User: How can a helical minibinder cover a surface where aromatic and aliphatic side chains lie among charged ones? The target is a nuclear transport factor 2 family protein from Pseudomonadota.

Target: MDEFNMFAERYVAAWNETDAEARRAAIAALWTQDGAQLNKTLEAHGHQAIETRIVNSHNKWVRDAGYLFRSARNADGHHNTVKFSWEMVRPDDGTVVSVGVDFLLLDEEGRILADYQFIEPSRPART

Starting binder: MSEEEKEKAIEKFIERVKDALKVFLEFFKDRMKKMPEEEKEDPIKEFQKHFSHLLKHYAKELKKLIEKLEKEE

A model of the two together, with the target as the first chain:
């Protein structure tokens, strides 16, 4: 597995992490102090806002709904950028229930300055 | 800092900007090809938000680079 896919797996692991202190440490290792995450509906700036964003997603989708996030193992990088896809899956059978793409802008030390997230819309026929 | 070192710093910055823009634009172009026309408004707004933030980031980094190079004269 190349360095870009290893990075994508470390990134996704933070969203699945159940231990609050380990999650906080992972965020500090992944993002710069002033780093940001943006998606369609929110902007999170700094470690505390990013932690709140991740905790809310984890509690809703992993803790309460029983899903897991995983890398699609398609990470690609060039200089200080990384692009990768991720999936939210039902662990019992691997059914994919959400997908997205993140574009990461990194500093010289490989930490995230900005994370531009695109989440694909859900289909309305879900039961 | 030598003139060669200043030129390399500018070239490195330009390469990073070009790479990031290429990745964003190619992804957006491919995403739009897969969508019905009536569904394109929301993805376009999302892209504009992200692209604006990226451009603002690079504008700040360029300003910092210029200030650094001027002080080393």
């Amino acid at each position: 597995m190349d360095e870009f896919n290893m990075f994508a797996e470390r990134y996704v692991a933070a969203w699945n992490e159940t231990d609050a202190e380990a999650r906080r440490a992972a965020i500090a290792a992944l993002w710069t102090q002033d780093g940001a995450q943006l998606n369609k509906t929110l902007e999170a700036h700094g470690h505390q806002a990013i932690e709140t964003r991740i905790v809310n997603s984890h509690n809703k989708w992993v803790r309460d709904a029983g899903y897991l996030f995983r890398s699609a193992r398609n990470a690609d990088g060039h200089h200080n950028t990384v692009k990768f896809s991720w999936e939210m899956v039902r662990p019992d059978d691997g059914t994919v229930v959400s997908v997205g793409v993140d574009f990461l802008l990194l500093d010289e030390e490989g930490r995230i300055l900005a994370d531009y997230q695109f989440i694909e819309p859900s289909r309305p026929a879900r039961t | 800092m030598s003139e060669e070192e200043k030129e390399k710093a500018i070239e490195k910055f330009i390469e990073r900007v070009k790479d990031a823009l290429k990745v964003f634009l190619e992804f957006f172009k491919d995403r739009m090809k897969k969508m019905p026309e009536e569904e394109k408004e929301d993805p376009i707004k999302e892209f504009q938000k992200h692209f604006s933030h990226l451009l603002k980031h690079y504008a700040k980094e360029l300003k910092k680079l210029i200030e650094k190079l001027e002080k080393e004269e």

Advisor: It has to bury the nonpolar groups without stranding polar ones. Here, binder helices 1 and 2 lie across the target's strands and neighboring loops. All structures and binding effects that follow are computed, not measured.

User: What does the binder substitution p.His50Ala do?

Advisor: It is predicted to improve binding and becomes the baseline. On helix 2, histidine touches target Leu38, Asn39, Tyr116 and Phe118 and hydrogen-bonds to the Gln117 backbone. Alanine keeps only Tyr116, while binder His57 gains target Leu113. A smaller residue may let the helix settle better.

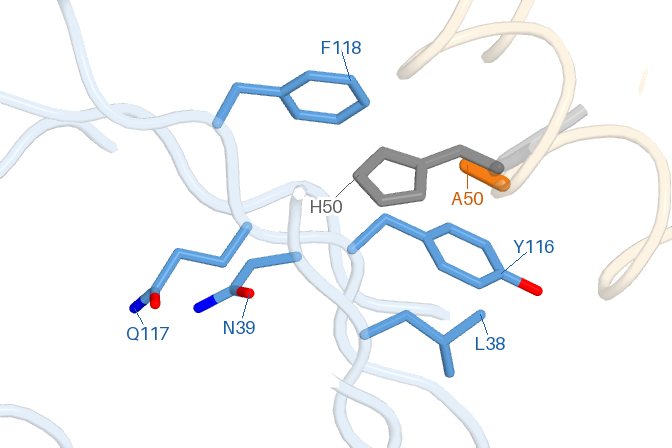
p.His50Ala near target Tyr116 and Phe118, with the old side chain gray, the new one orange and target residues blue. In every panel, a dashed line is a polar contact in that particular model; the text follows the consensus of the predictions, so the two can differ.

User: And p.Phe27Trp, on helix 1?

Advisor: Computed binding goes down sharply. Phenylalanine nestles against target Val101, Phe103 and Phe118, whereas the tryptophan candidate has no reliable placement. The larger ring may not fit.

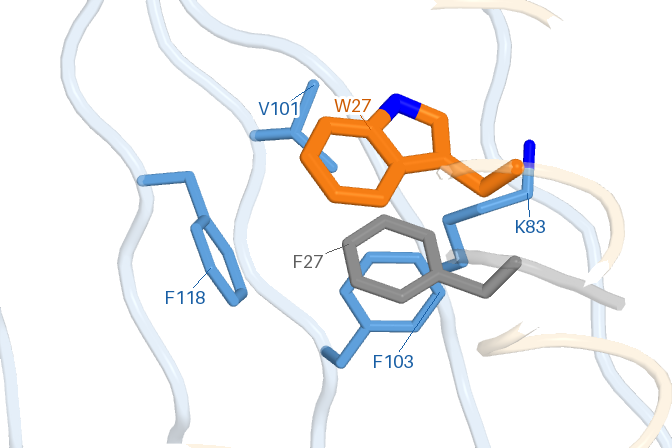
p.Phe27Trp beside target Val101, Phe103 and Phe118.

User: What about p.Asp30Glu?

Advisor: It is predicted to be tolerated, leaving the baseline unchanged. Aspartate hardly reaches target Lys83, and the longer glutamate forms a salt bridge with it. Binder Lys12 loses its bridge to target Glu108, possibly canceling the gain.

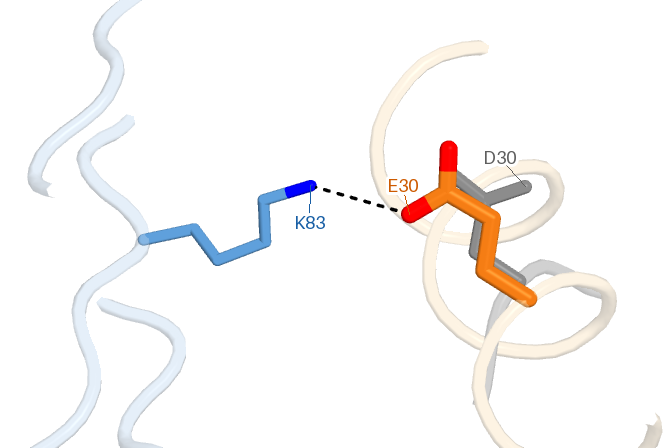
p.Asp30Glu beside target Lys83.

User: How does p.Arg16Leu/p.Phe24Trp fare?

Advisor: The pair is predicted to be severely damaging, with no dependable bound arrangement. In the baseline, binder Arg16 pairs with target Glu108, and binder Phe24 rests against target Phe103 and Tyr116. Lost charge or added bulk could be responsible.

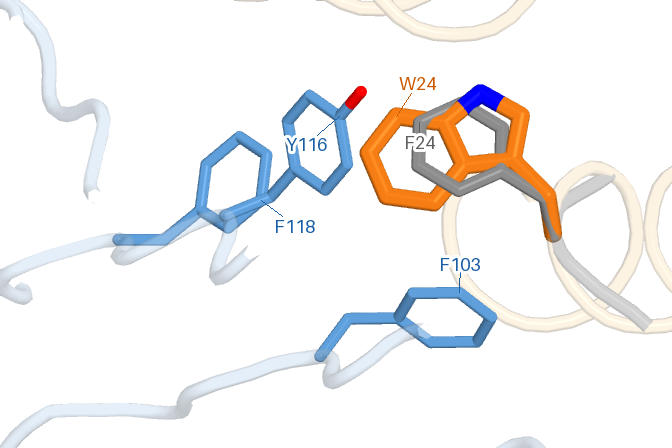
p.Phe24Trp near target Phe103, Tyr116 and Phe118.

User: And p.Phe24Trp/p.Pro36Phe/p.Phe47Ile/p.His53Phe?

Advisor: This candidate is expected to reduce affinity greatly, and its position is uncertain. Binder His53 touches target Leu38 and hydrogen-bonds to Tyr116, a bond phenylalanine's ring cannot make. Binder Pro36, in the loop, and Phe47 have little contact to lose. Trp24 recurs, making it suspect, but it is never tried alone.

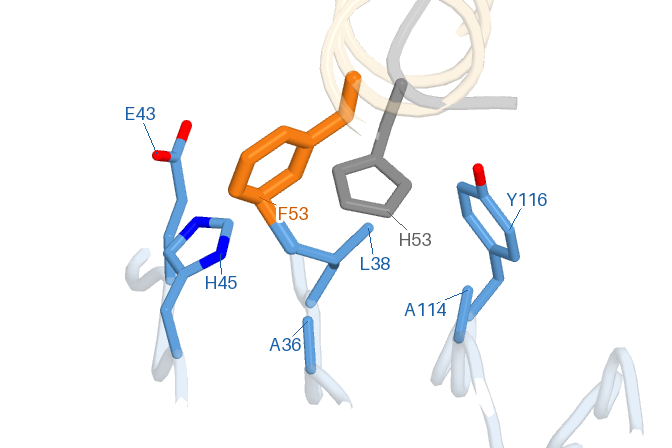
p.His53Phe near target Leu38 and Tyr116.

User: What happens with p.Arg31Lys/p.Ala50Leu?

Advisor: Computed binding falls steeply, and no trustworthy complex emerges. Binder Arg31 lies against target Phe118, and binder Ala50 against target Tyr116. Leucine may crowd a spot where alanine already outperforms histidine, though the lysine could contribute.

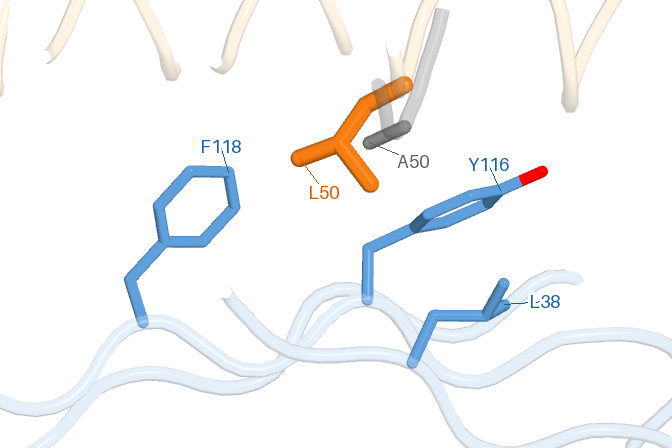
p.Ala50Leu near target Leu38, Tyr116 and Phe118.

User: What about p.Val23Ala/p.Leu54Met?

Advisor: This is predicted to be advantageous, and both substitutions join the baseline. Binder residue 23 keeps target Phe103 and trades His78 for Thr81. Methionine, like leucine, contacts target Tyr116 and bonds to it through the binder backbone. Binder His57 loses target Leu105, so the contacts offer no obvious explanation.

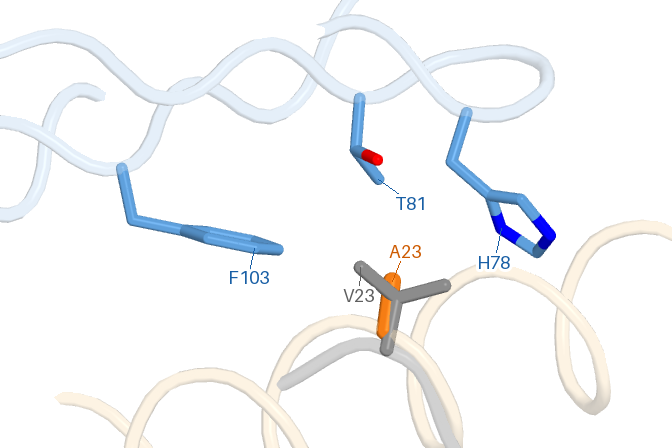
p.Val23Ala beside target His78, Thr81 and Phe103.

User: And p.Asp19Asn/p.Phe27Trp/p.Glu39Leu/p.Tyr58Trp?

Advisor: Together they are predicted to impair binding heavily. Binder Trp27 keeps target Val101 and Phe103 but misses Phe118, and binder Asn19 loses aspartate's hydrogen bond to target His79. Binder Leu39 finds no partner, Trp58 stays on target Leu105, and binder Asp42 loses its bridge to target Lys40. Trp27 is a likely contributor, being damaging alone.

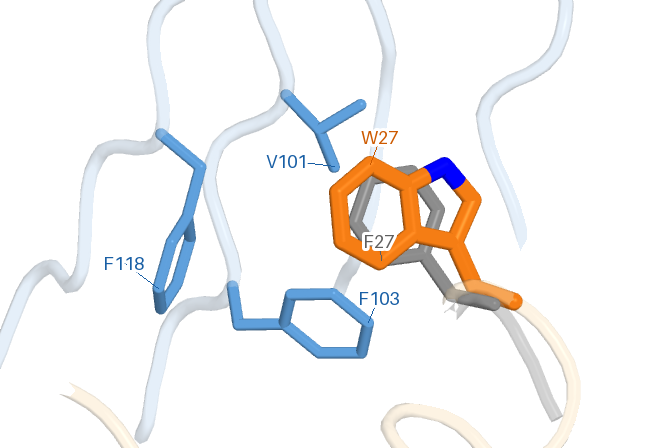
p.Phe27Trp near target Val101, Phe103 and Phe118, with the old binder laid onto the new pose.

User: How about p.Asp19Tyr/p.Phe24Leu/p.Arg31Lys/p.Glu39Leu?

Advisor: Computed binding holds about level, so the baseline stands. Binder Tyr19 touches target His79 without aspartate's hydrogen bond. Binder Leu24 keeps target Phe103 and adds Tyr116, binder Lys31 keeps target Glu120 but loses Phe118, and binder Leu39 reaches target Pro121. Lysine's acceptability here points toward Leu50 as the earlier problem.

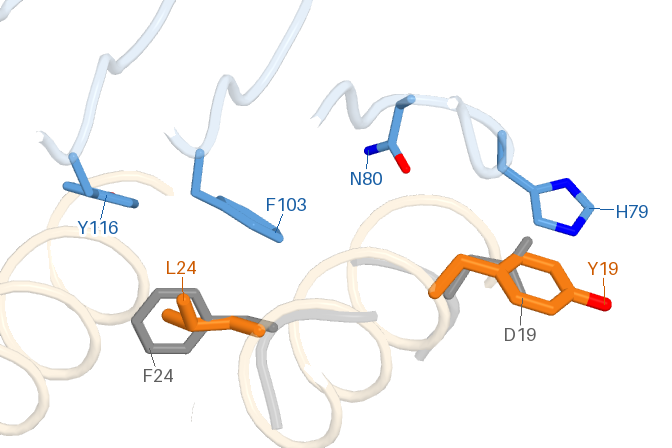
p.Asp19Tyr/p.Phe24Leu near target His79, Phe103 and Tyr116.

User: What does p.Asp19Ser/p.Pro43Asp/p.Glu46Gln/p.Ala59Val do?

Advisor: It is expected to enhance affinity and becomes the baseline. Binder Gln46 keeps glutamate's contacts with target Lys40 and Phe118 and adds a hydrogen bond to the Gln117 backbone, plausibly because an amide can donate one. Binder Ser19 gives up the bond to target His79, while binder Asp43 and Val59 make little or no contact. No substitution can be credited individually.

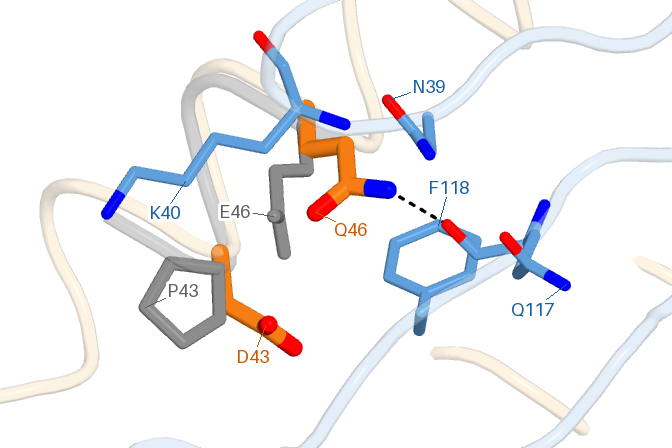
p.Pro43Asp/p.Glu46Gln near target Lys40, Gln117 and Phe118.

User: And p.Asp30Glu/p.His57Val/p.Tyr58Leu/p.Lys60Arg?

Advisor: Computed binding goes up, and the whole set is carried forward. Binder Arg60 forms a salt bridge and backbone hydrogen bond with target Asp34, where lysine had no steady partner. Binder Lys64 also pairs with Asp34, and binder Glu30 with target Lys83. Binder Val57 retains target Leu105 and Leu113, while binder Leu58 loses tyrosine's bond to target Asn80. Glu30 was neutral alone, so the pairing around Asp34 may matter more.

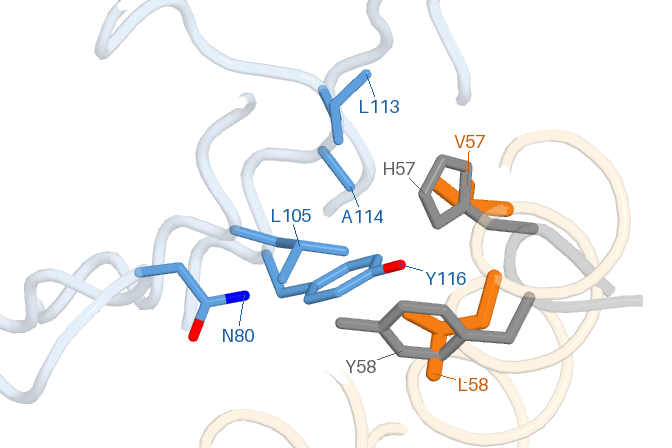
p.His57Val/p.Tyr58Leu near target Asn80, Leu105 and Leu113.

User: What about p.Lys49Arg?

Advisor: The substitution is predicted to be tolerated but is not adopted. Arginine keeps the salt bridge to target Glu43 and exchanges contact with Leu38 for hydrogen bonds to the Asn39 and Lys40 backbone, apparently an even trade.

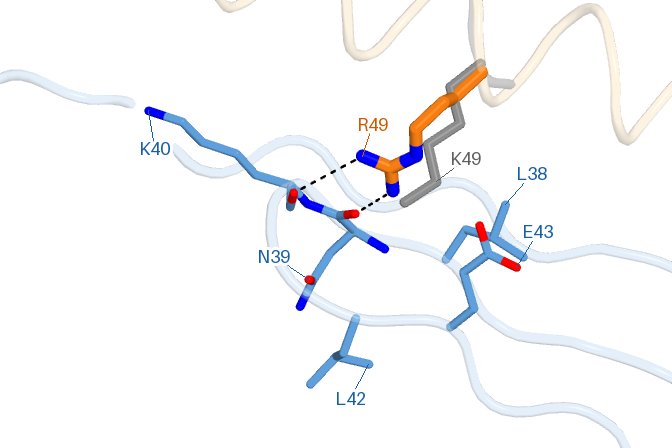
p.Lys49Arg beside target Leu38, Asn39, Lys40 and Glu43.

User: And p.Lys12Arg/p.Lys22Phe/p.Ala23Arg/p.Lys49Gln?

Advisor: Expected affinity scarcely moves, and the baseline stays. Binder Arg23 keeps target Phe103 and gains polar bonds to Asp76 and Thr81, so this position can hold a long side chain. Binder Arg12 pairs with target Glu108, and binder Phe22 has no partner. Perhaps offsetting the gains, binder Gln49 and Glu30 lack the bridges to target Glu43 and Lys83.

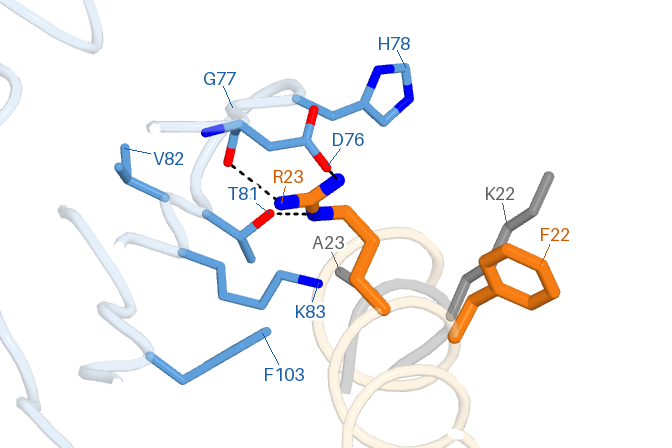
p.Lys22Phe/p.Ala23Arg near target Asp76, Thr81 and Phe103.

User: How does p.Ser19Lys/p.Pro36Leu/p.Lys49Arg/p.Leu58Met compare?

Advisor: It is predicted to impair binding. Binder Lys19 bonds to target His79 but loses serine's bonds to His78 and Asn80. Binder Leu36 and Met58 lose faint contacts with target Arg123 and Leu105, respectively. Binder Arg49 retains target Glu43 and is neutral alone, so the cost probably lies elsewhere.

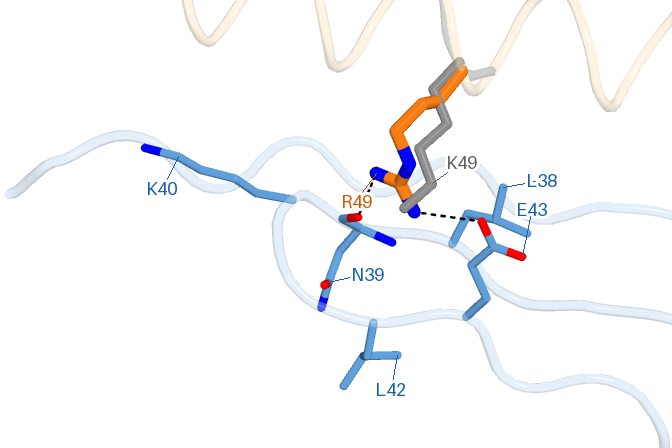
p.Lys49Arg near target Asn39 and Glu43.

User: What about p.Phe47Val/p.Lys49Trp/p.Met54Trp/p.Val57Trp?

Advisor: A large drop in affinity is expected. Binder Val47 still touches target Phe118, but binder Trp49 cannot form the bridge to target Glu43. Binder Trp54 shifts its side-chain contact from target Tyr116 to Leu105, which binder Trp57 loses. Binder Arg60 also lets go of target Asp34, suggesting that the bulky rings displace helix 2.

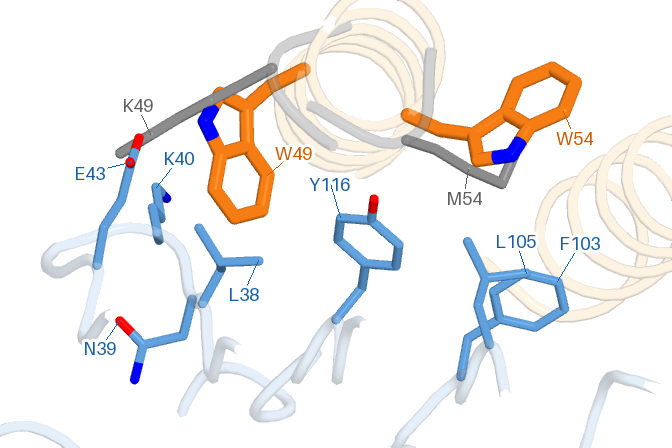
p.Lys49Trp/p.Met54Trp near target Glu43, Leu105 and Tyr116.

User: And p.Phe28Gln/p.Glu39Asp/p.Lys49Arg/p.Leu55Gln?

Advisor: This candidate is predicted to be advantageous and becomes the baseline. Binder Asp39 trades contact with target Pro121 for a salt bridge to Arg123, and binder Arg49 again bonds to the target Asn39 and Lys40 backbone. Neither glutamine contacts the target, but binder Phe24 gains target Tyr116 and Phe118. Since Arg49 alone changes little, the benefit presumably involves the other substitutions.

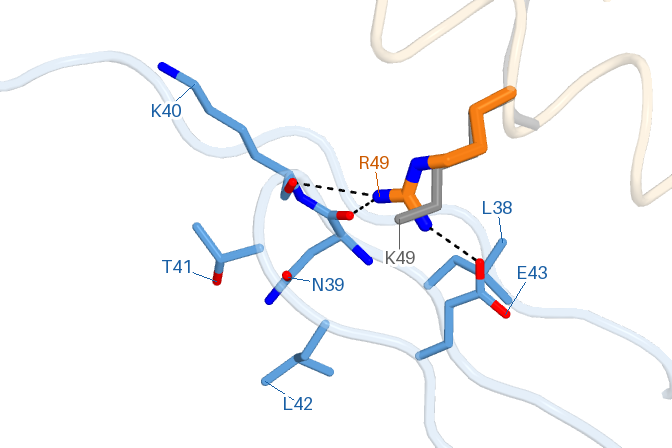
p.Lys49Arg beside target Asn39, Lys40 and Glu43.

User: Which design is best overall?

Advisor: That last candidate, which is predicted to bind far better than the starting design and has a confidently modelled interface.

Final binder: MSEEEKEKAIEKFIERVKSALKAFLEFQKERMKKMPEEDKEDDIKQFQRAFSHMQKVLVRELKKLIEKLEKEE

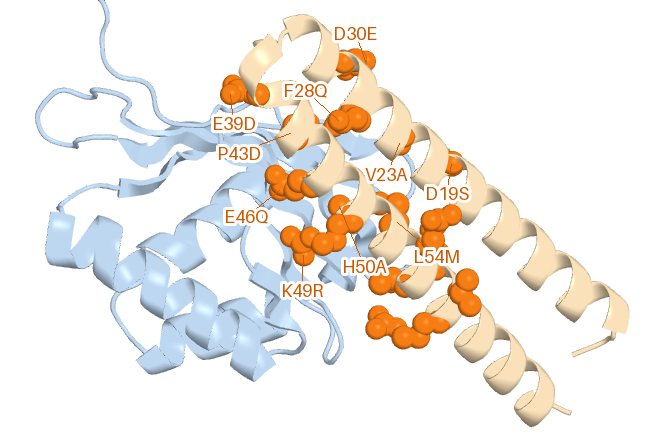
The final complex, with the target pale blue, the binder pale orange and side chains that differ from the start as orange spheres.

User: So what does this target want from a binder?

Advisor: The predictions favor moderately sized nonpolar side chains over target Val101, Phe103, Leu105, Leu113, Tyr116 and Phe118. That means phenylalanine at binder position 27, phenylalanine or leucine at 24, methionine at 54, valine at 57 and a small alanine at 50, with His53 hydrogen-bonding to target Tyr116.

Around this core, the favored design places binder Gln46 by the target Gln117 backbone and matches charges: binder Arg60 and Lys64 with target Asp34, binder Arg49 with target Glu43, and binder Glu30, Asp39 and Asp42 with target Lys83, Arg123 and Lys40, respectively. An added salt bridge does not always raise computed binding.

The predictions disfavor extra bulk in the core, most clearly tryptophan at binder position 27. Tryptophan at 24, 49, 54 or 57 and leucine at 50 also look risky, though that evidence comes only from combined substitutions.